# Shaping a minibinder against a phage protein

The target is a phage protein, or possibly one domain of it. Its binding site combines a largely hydrophobic helical surface, the loop that follows, and a strand near the end of the chain.

Target sequence: MIKQDLYKQIAFAAIGSGIKMFVKLYCNDTTLEVIGVEEAHIDGTTRLRYTGYADGVGFNFFADEIDVVMV

Starting binder, 87 residues: SDKMTEKEVKALIKGIVAVIKAIEAAAAGDDKGIEAQYERSRELAKLIKGRAKRRFLRVVKKMKEKNFDEMFELMLNILLDYNKENA

Structure prediction before any mutation:
Amino acid sequence: MIKQDLYKQIAFAAIGSGIKMFVKLYCNDTTLEVIGVEEAHIDGTTRLRYTGYADGVGFNFFADEIDVVMV
Amino acid sequence: SDKMTEKEVKALIKGIVAVIKAIEAAAAGDDKGIEAQYERSRELAKLIKGRAKRRFLRVVKKMKEKNFDEMFELMLNILLDYNKENA
Repeated sequence: MIKQDLYKQIAFAAIGSGIKMFVKLYCNDTTLEVIGVEEAHIDGTTRLRYTGYADGVGFNFFADEIDVVMV
Repeated sequence: SDKMTEKEVKALIKGIVAVIKAIEAAAAGDDKGIEAQYERSRELAKLIKGRAKRRFLRVVKKMKEKNFDEMFELMLNILLDYNKENA
């Protein structure tokens, strides 16, 4: 069981439904609103790149950086 | 209608978060944490209607039984089906 699959489905459902999804990354104390999700093809693999937003600043991250998910 | 309301979708998303937390509690040997997520899941089920409610109640049953592998699979499939139908 892979929590990345759950985060992917949560993000698709929330963004598709206009429901705000927030995360905290374990490297940052700031709560980020997830505003985008895109496939990234890096080194022959497909990963999901998230875009989080706080205070006018955007951050890109991957699922393994997510500590807490809030909806 | 066939389409879930925003409130119901939010409850469903919170349901998968509860599933994740129950698995984490189980791995930590935290029985109180598992029970807390079970009670939360029962409350979330009240916000969901129709077929989605029936499917989610099966998740809640597996959580009570501490059958975490089936709990996770059922919950993931509910959300996968929702996303396929609303893509």

Binder helices 1 and 4 form the interface. Each variant mutates the best design so far, called the incumbent, and is compared with it. Residues belong to the binder unless marked as the target's. All structures and binding effects here are computer predictions, not measurements.

## I23Y

I23 in helix 1 rests against target M1. What does tyrosine do here?

Prediction: The variant comes out about level, and the incumbent stays. Y23 makes no lasting target contact, suggesting that the original one matters little.

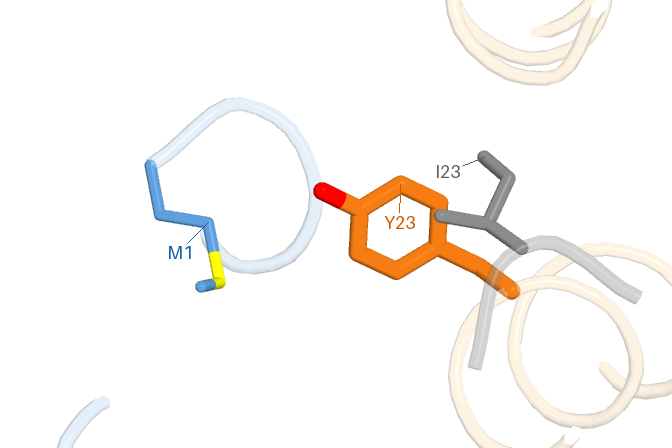
I23Y beside target M1, with the old side chain gray, the new one orange and target residues blue. Dashes in these pictures mark polar contacts in a single prediction; the description keeps to bonds found in a majority of the models.

## F72G

F72 in helix 4 lies against target M1 and L6. What happens when glycine removes its side chain?

Prediction: F72G comes out ahead and is kept. G72 only grazes target I2 and L6, but M75 now meets target L6, K10 reaches target V71, and K21 hydrogen-bonds to the backbone of target D67. Losing the ring may let the helices settle better.

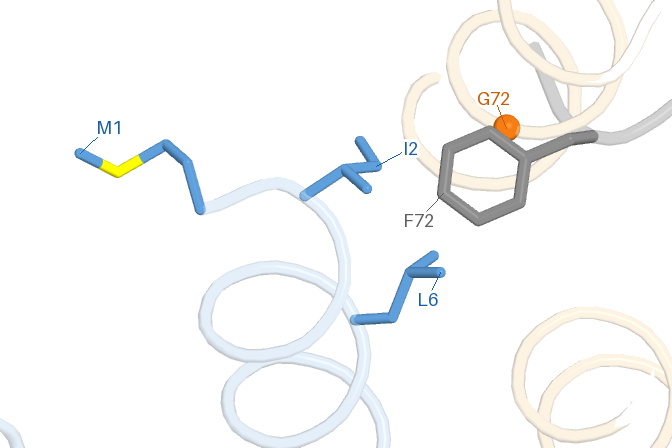
F72G with target M1, I2 and L6.

## I13L

I13 in helix 1 touches target I10, A14 and V71. How does its isomer leucine compare?

Prediction: Leucine comes out far ahead and joins the incumbent. It trades target I10 for target I19 and keeps the other two partners. Branching farther from the backbone probably suits this hydrophobic patch, although K10, K21 and Y82 lose contacts.

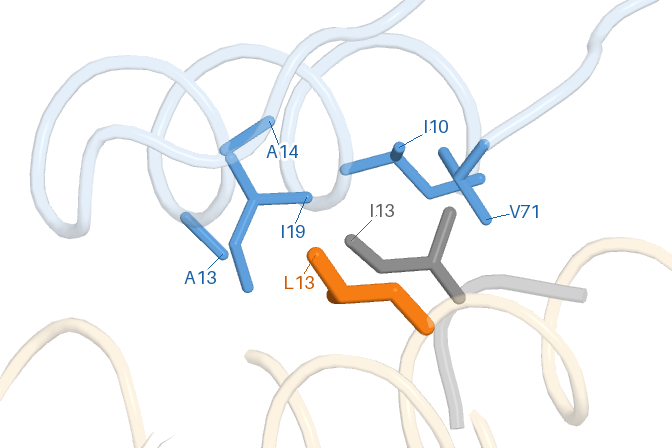
I13L among target I10, A13, A14, I19 and V71.

## L80E

L80 in helix 4 leans on target Q9. Does a negative charge matter here?

Prediction: The two designs are roughly even, so leucine stays. Glutamate touches the same residue, suggesting that this contact does not need a hydrophobic tip.

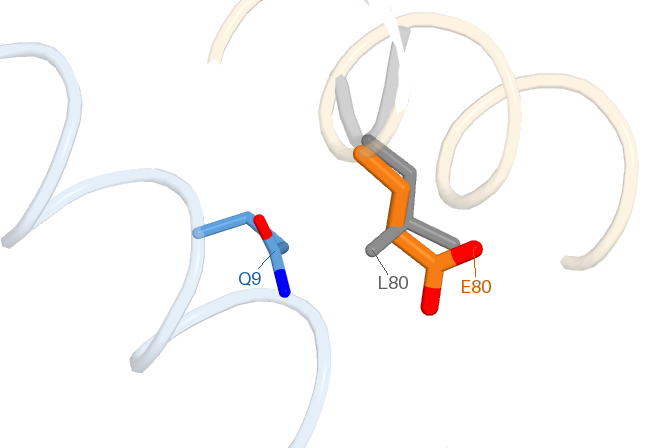
L80E beside target Q9.

## G72L

G72 only brushes target I2 and L6. How does leucine fare in its place?

Prediction: This variant falls behind. L72 contacts target I2, while M75 loses target L6, and I23 and E24 lose target K3. The added bulk seems to displace other contacts.

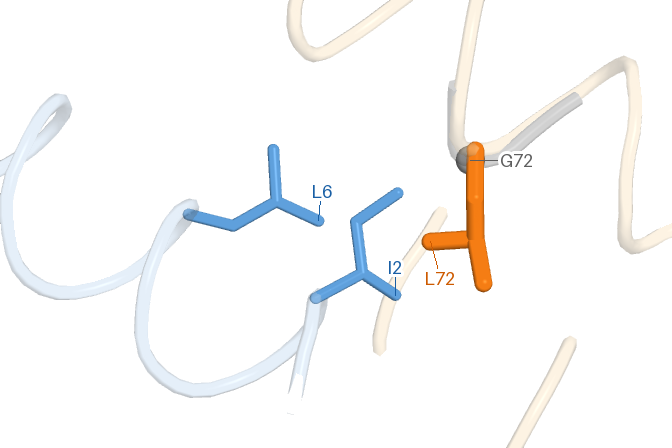
G72L with target I2 and L6.

## G72Y

What if G72, with its faint contact to target I2 and L6, becomes tyrosine?

Prediction: Tyrosine comes out behind, and glycine stays. Y72 touches both residues and hydrogen-bonds to target D5 and the backbone of target I2, but V17, I23 and M75 lose contacts. Local gains apparently cost fit elsewhere.

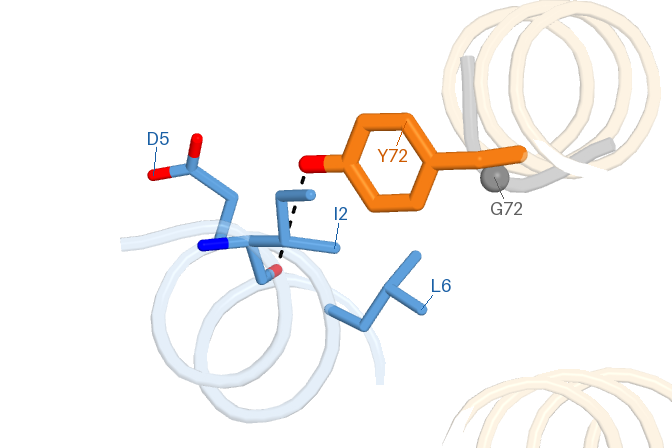
G72Y with target I2, D5 and L6.

## K14Y

K14 in helix 1 lies along target V71 and hydrogen-bonds to its backbone. What does tyrosine change?

Prediction: The mutation puts the design far behind. Y14 keeps both interactions, so the contacts do not explain the drop. Lysine's positive charge may suit the target chain's carboxyl end at V71.

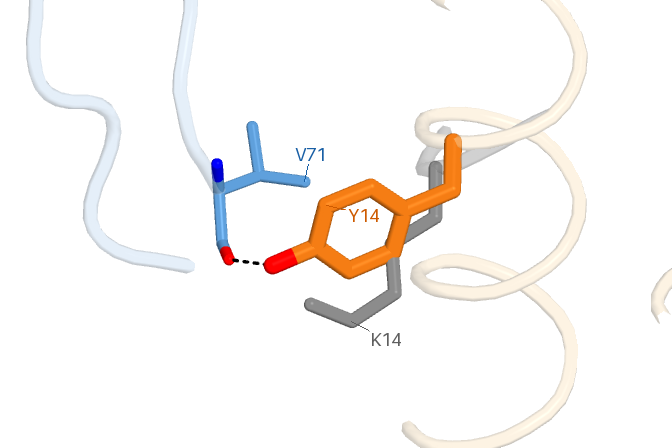
K14Y beside target V71.

## N83R

N83 in helix 4 touches target A13 and hydrogen-bonds to target Q9 and the backbones of both. How does the longer arginine fare?

Prediction: It lands far behind. R83 still bonds to target Q9 and touches target F12, but both backbone bonds disappear. Asparagine's short amide probably has the reach and geometry they require.

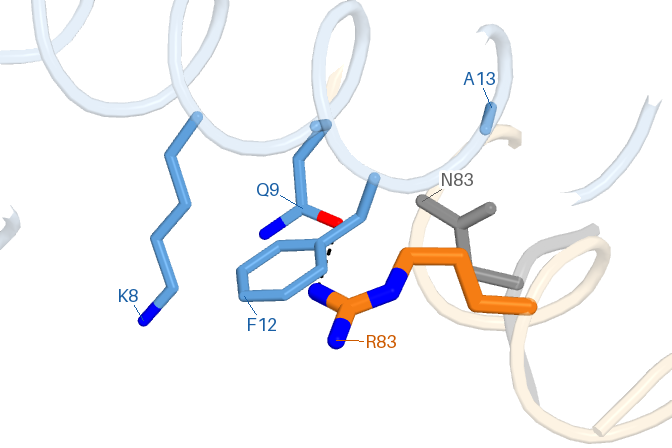
N83R with target K8, Q9, F12 and A13.

## I48L

I48 sits in a loop without lasting target contact. Does leucine make a difference?

Prediction: The result is essentially a tie, and isoleucine stays. L48 also remains clear of the target, which likely explains this.

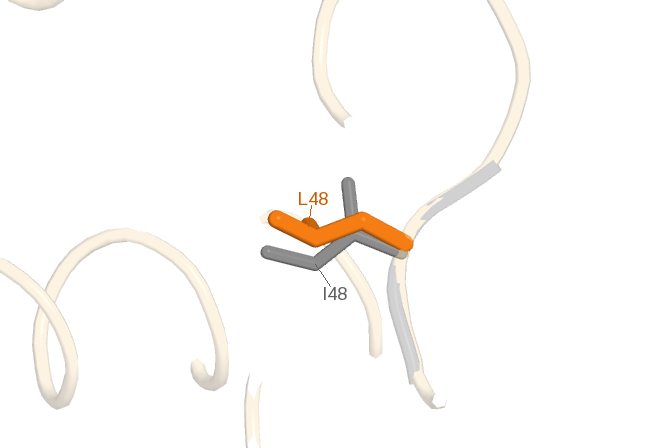
I48L, with no target residue near enough to draw.

## I20Y

I20 in helix 1 nestles against target K3, L6 and Y7. What follows from tyrosine here?

Prediction: The variant comes out far behind. Y20 keeps target Y7 but leaves the other two for target V69, bonding to its backbone. I23 and E24 also lose target K3. The ring seems too large for isoleucine's seat.

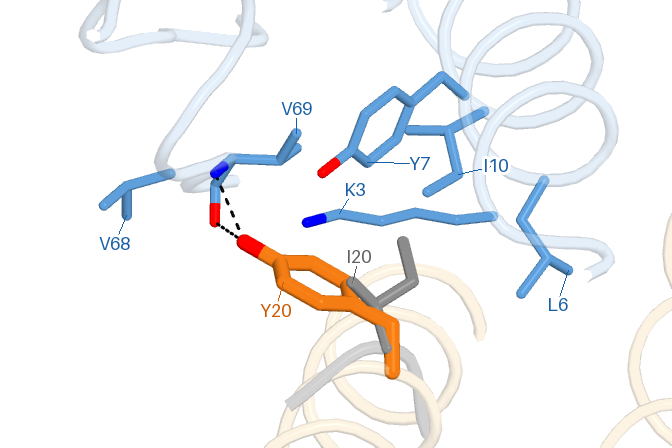
I20Y among target K3, L6, Y7, I10, V68 and V69.

## K14F and L76M

K14 touches and hydrogen-bonds to target V71, while L76 in helix 4 meets target I2, D5 and L6. How do phenylalanine and methionine do together?

Prediction: The pair finishes far behind. M76 retains leucine's partners, whereas F14 touches target V71 without the hydrogen bond. Given K14Y, losing lysine is a plausible cause, but the two effects cannot be separated.

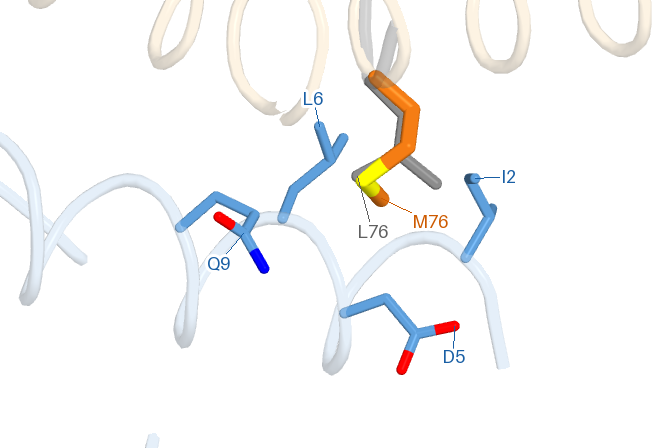
L76M with target I2, D5, L6 and Q9.

## I23L and L76F

In the incumbent, I23 touches target K3, and L76 covers target I2, D5 and L6. What happens with leucine and phenylalanine, respectively?

Prediction: Together they come out behind. L23 merely skims target I2 and L6, and F76 exchanges target L6 for target Q9, which L80 loses. Poorer hydrophobic packing from either mutation could be responsible.

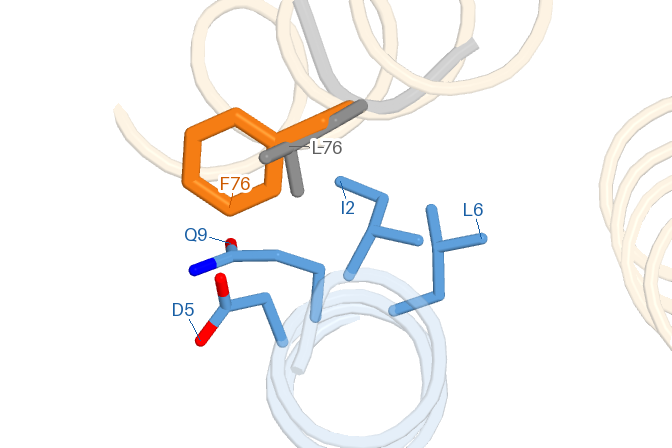
L76F with target I2, D5, L6 and Q9.

## M75Y and L76D

M75 and L76 in helix 4 share target L6, and L76 also meets target I2 and D5. How do tyrosine and aspartate compare?

Prediction: This variant ends up behind the incumbent. Y75 hardly reaches target L6 and Q9, while D76 swaps leucine's packing for a hydrogen bond to target Q9. The pair probably gives up useful hydrophobic cover, though neither mutation is isolated.

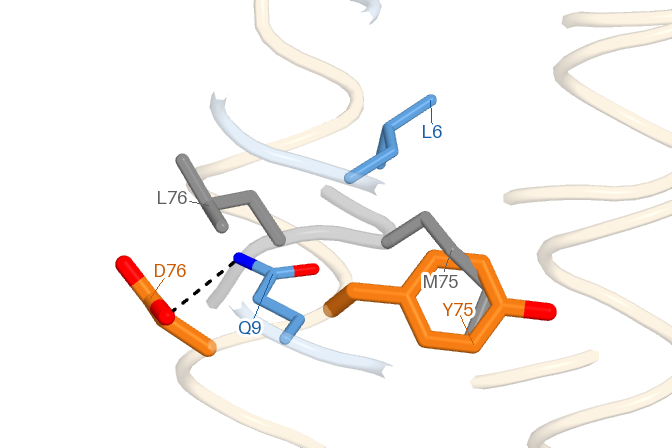
M75Y and L76D near target L6 and Q9, with the old binder overlaid on the new pose.

## L80K

L80 rests on target Q9. What does a positive charge do here?

Prediction: Lysine comes out about even and is not kept. It preserves the contact, as glutamate does, so this position appears tolerant of either charge.

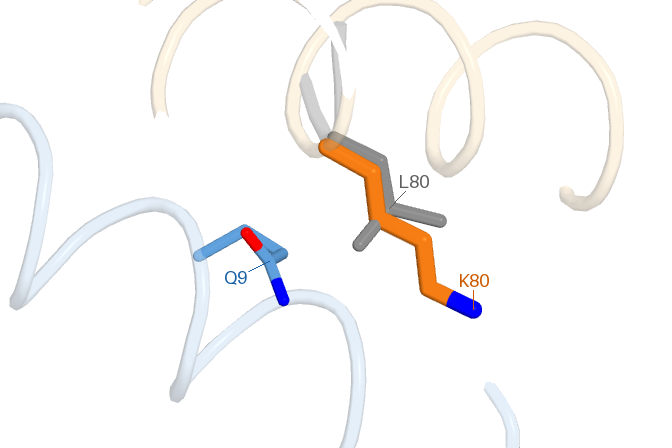
L80K beside target Q9.

## V17Y

V17 in helix 1 sits against target V69 on the strand. How does the larger tyrosine fare?

Prediction: V17Y falls far behind. The ring touches target V68 and V69, and its hydroxyl bonds to the backbone of target D67, but K14 loses its bond to target V71. Bulk here may disturb the neighboring fit.

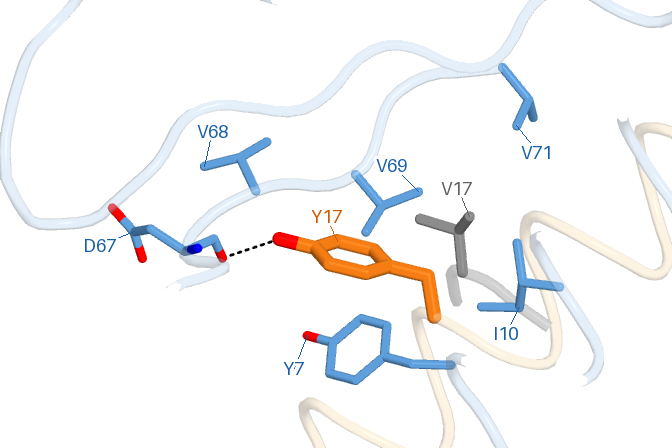
V17Y among target Y7, I10, D67, V68, V69 and V71.

## V17A

What if V17, the partner of target V69, shrinks to alanine?

Prediction: Alanine comes out behind, so valine stays. A17 only grazes target I10 and V69. Taken with V17Y, this suggests a space suited to a medium-sized hydrophobic side chain.

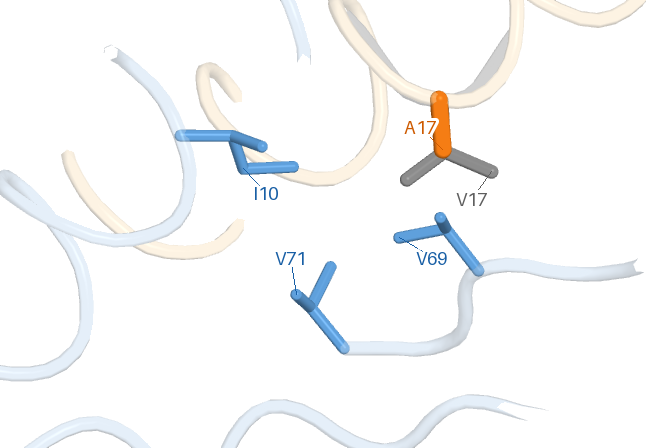
V17A with target I10, V69 and V71.

## E6K and I16A

In helix 1, E6 touches target I19, and I16 meets target L6 and I10. What comes of reversing the first residue's charge and trimming the second?

Prediction: The pair comes out ahead, and both mutations are kept. K6 retains target I19 and adds a hydrogen bond to the backbone of target G18, while A16 holds only target I10. K10 regains target V71, and Y82 bonds to target S17. The new loop bond, the reduced bulk or both may help.

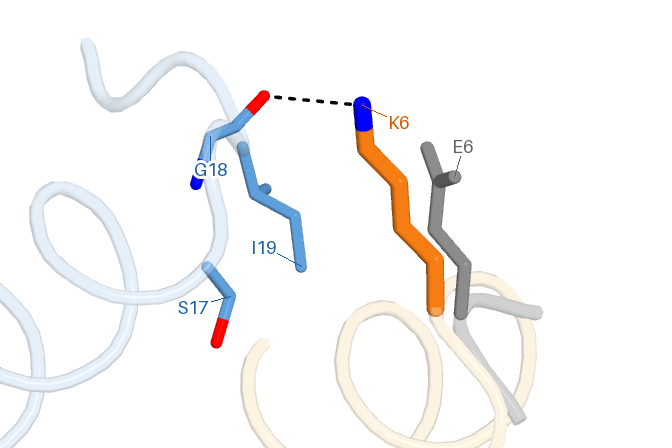
E6K with target S17, G18 and I19.

## The final design

The best design carries E6K, I13L, I16A and F72G. It comes out far ahead of the start in the prediction, with a confidently modelled interface.

Final sequence: SDKMTKKEVKALLKGAVAVIKAIEAAAAGDDKGIEAQYERSRELAKLIKGRAKRRFLRVVKKMKEKNFDEMGELMLNILLDYNKENA

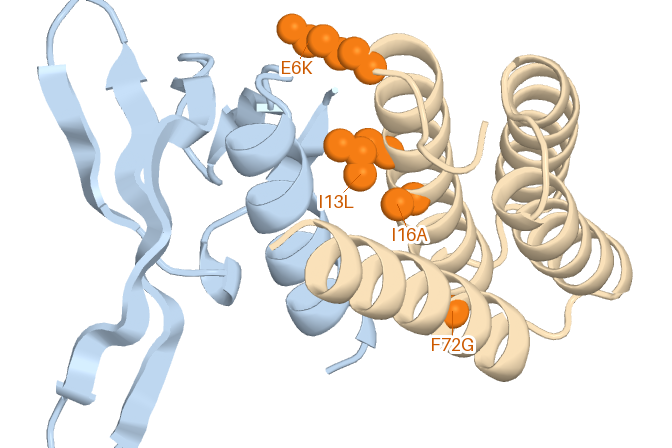
The final complex, with the target pale blue, the binder pale orange and side chains that differ from the start as orange spheres.

## What this target wants

The predictions favor hydrophobic side chains of moderate size at the core: L13 against target A14, I19 and V71, V17 against target V69, and I20, M75 and L76 around target L6. Around these, they favor polar residues that reach the target backbone, with K14 at target V71 and N83 at target Q9 and A13. Glycine is preferred at binder position 72, and K6 and A16 are favored as a pair.

Binder positions 23, 48 and 80 tolerate the single mutations tried. The predictions argue against aromatic rings at 14, 17 and 20, alanine at 17, bulk at 72 and arginine at 83. Extra contacts alone are a poor guide, since several variants gain hydrogen bonds and still come out behind.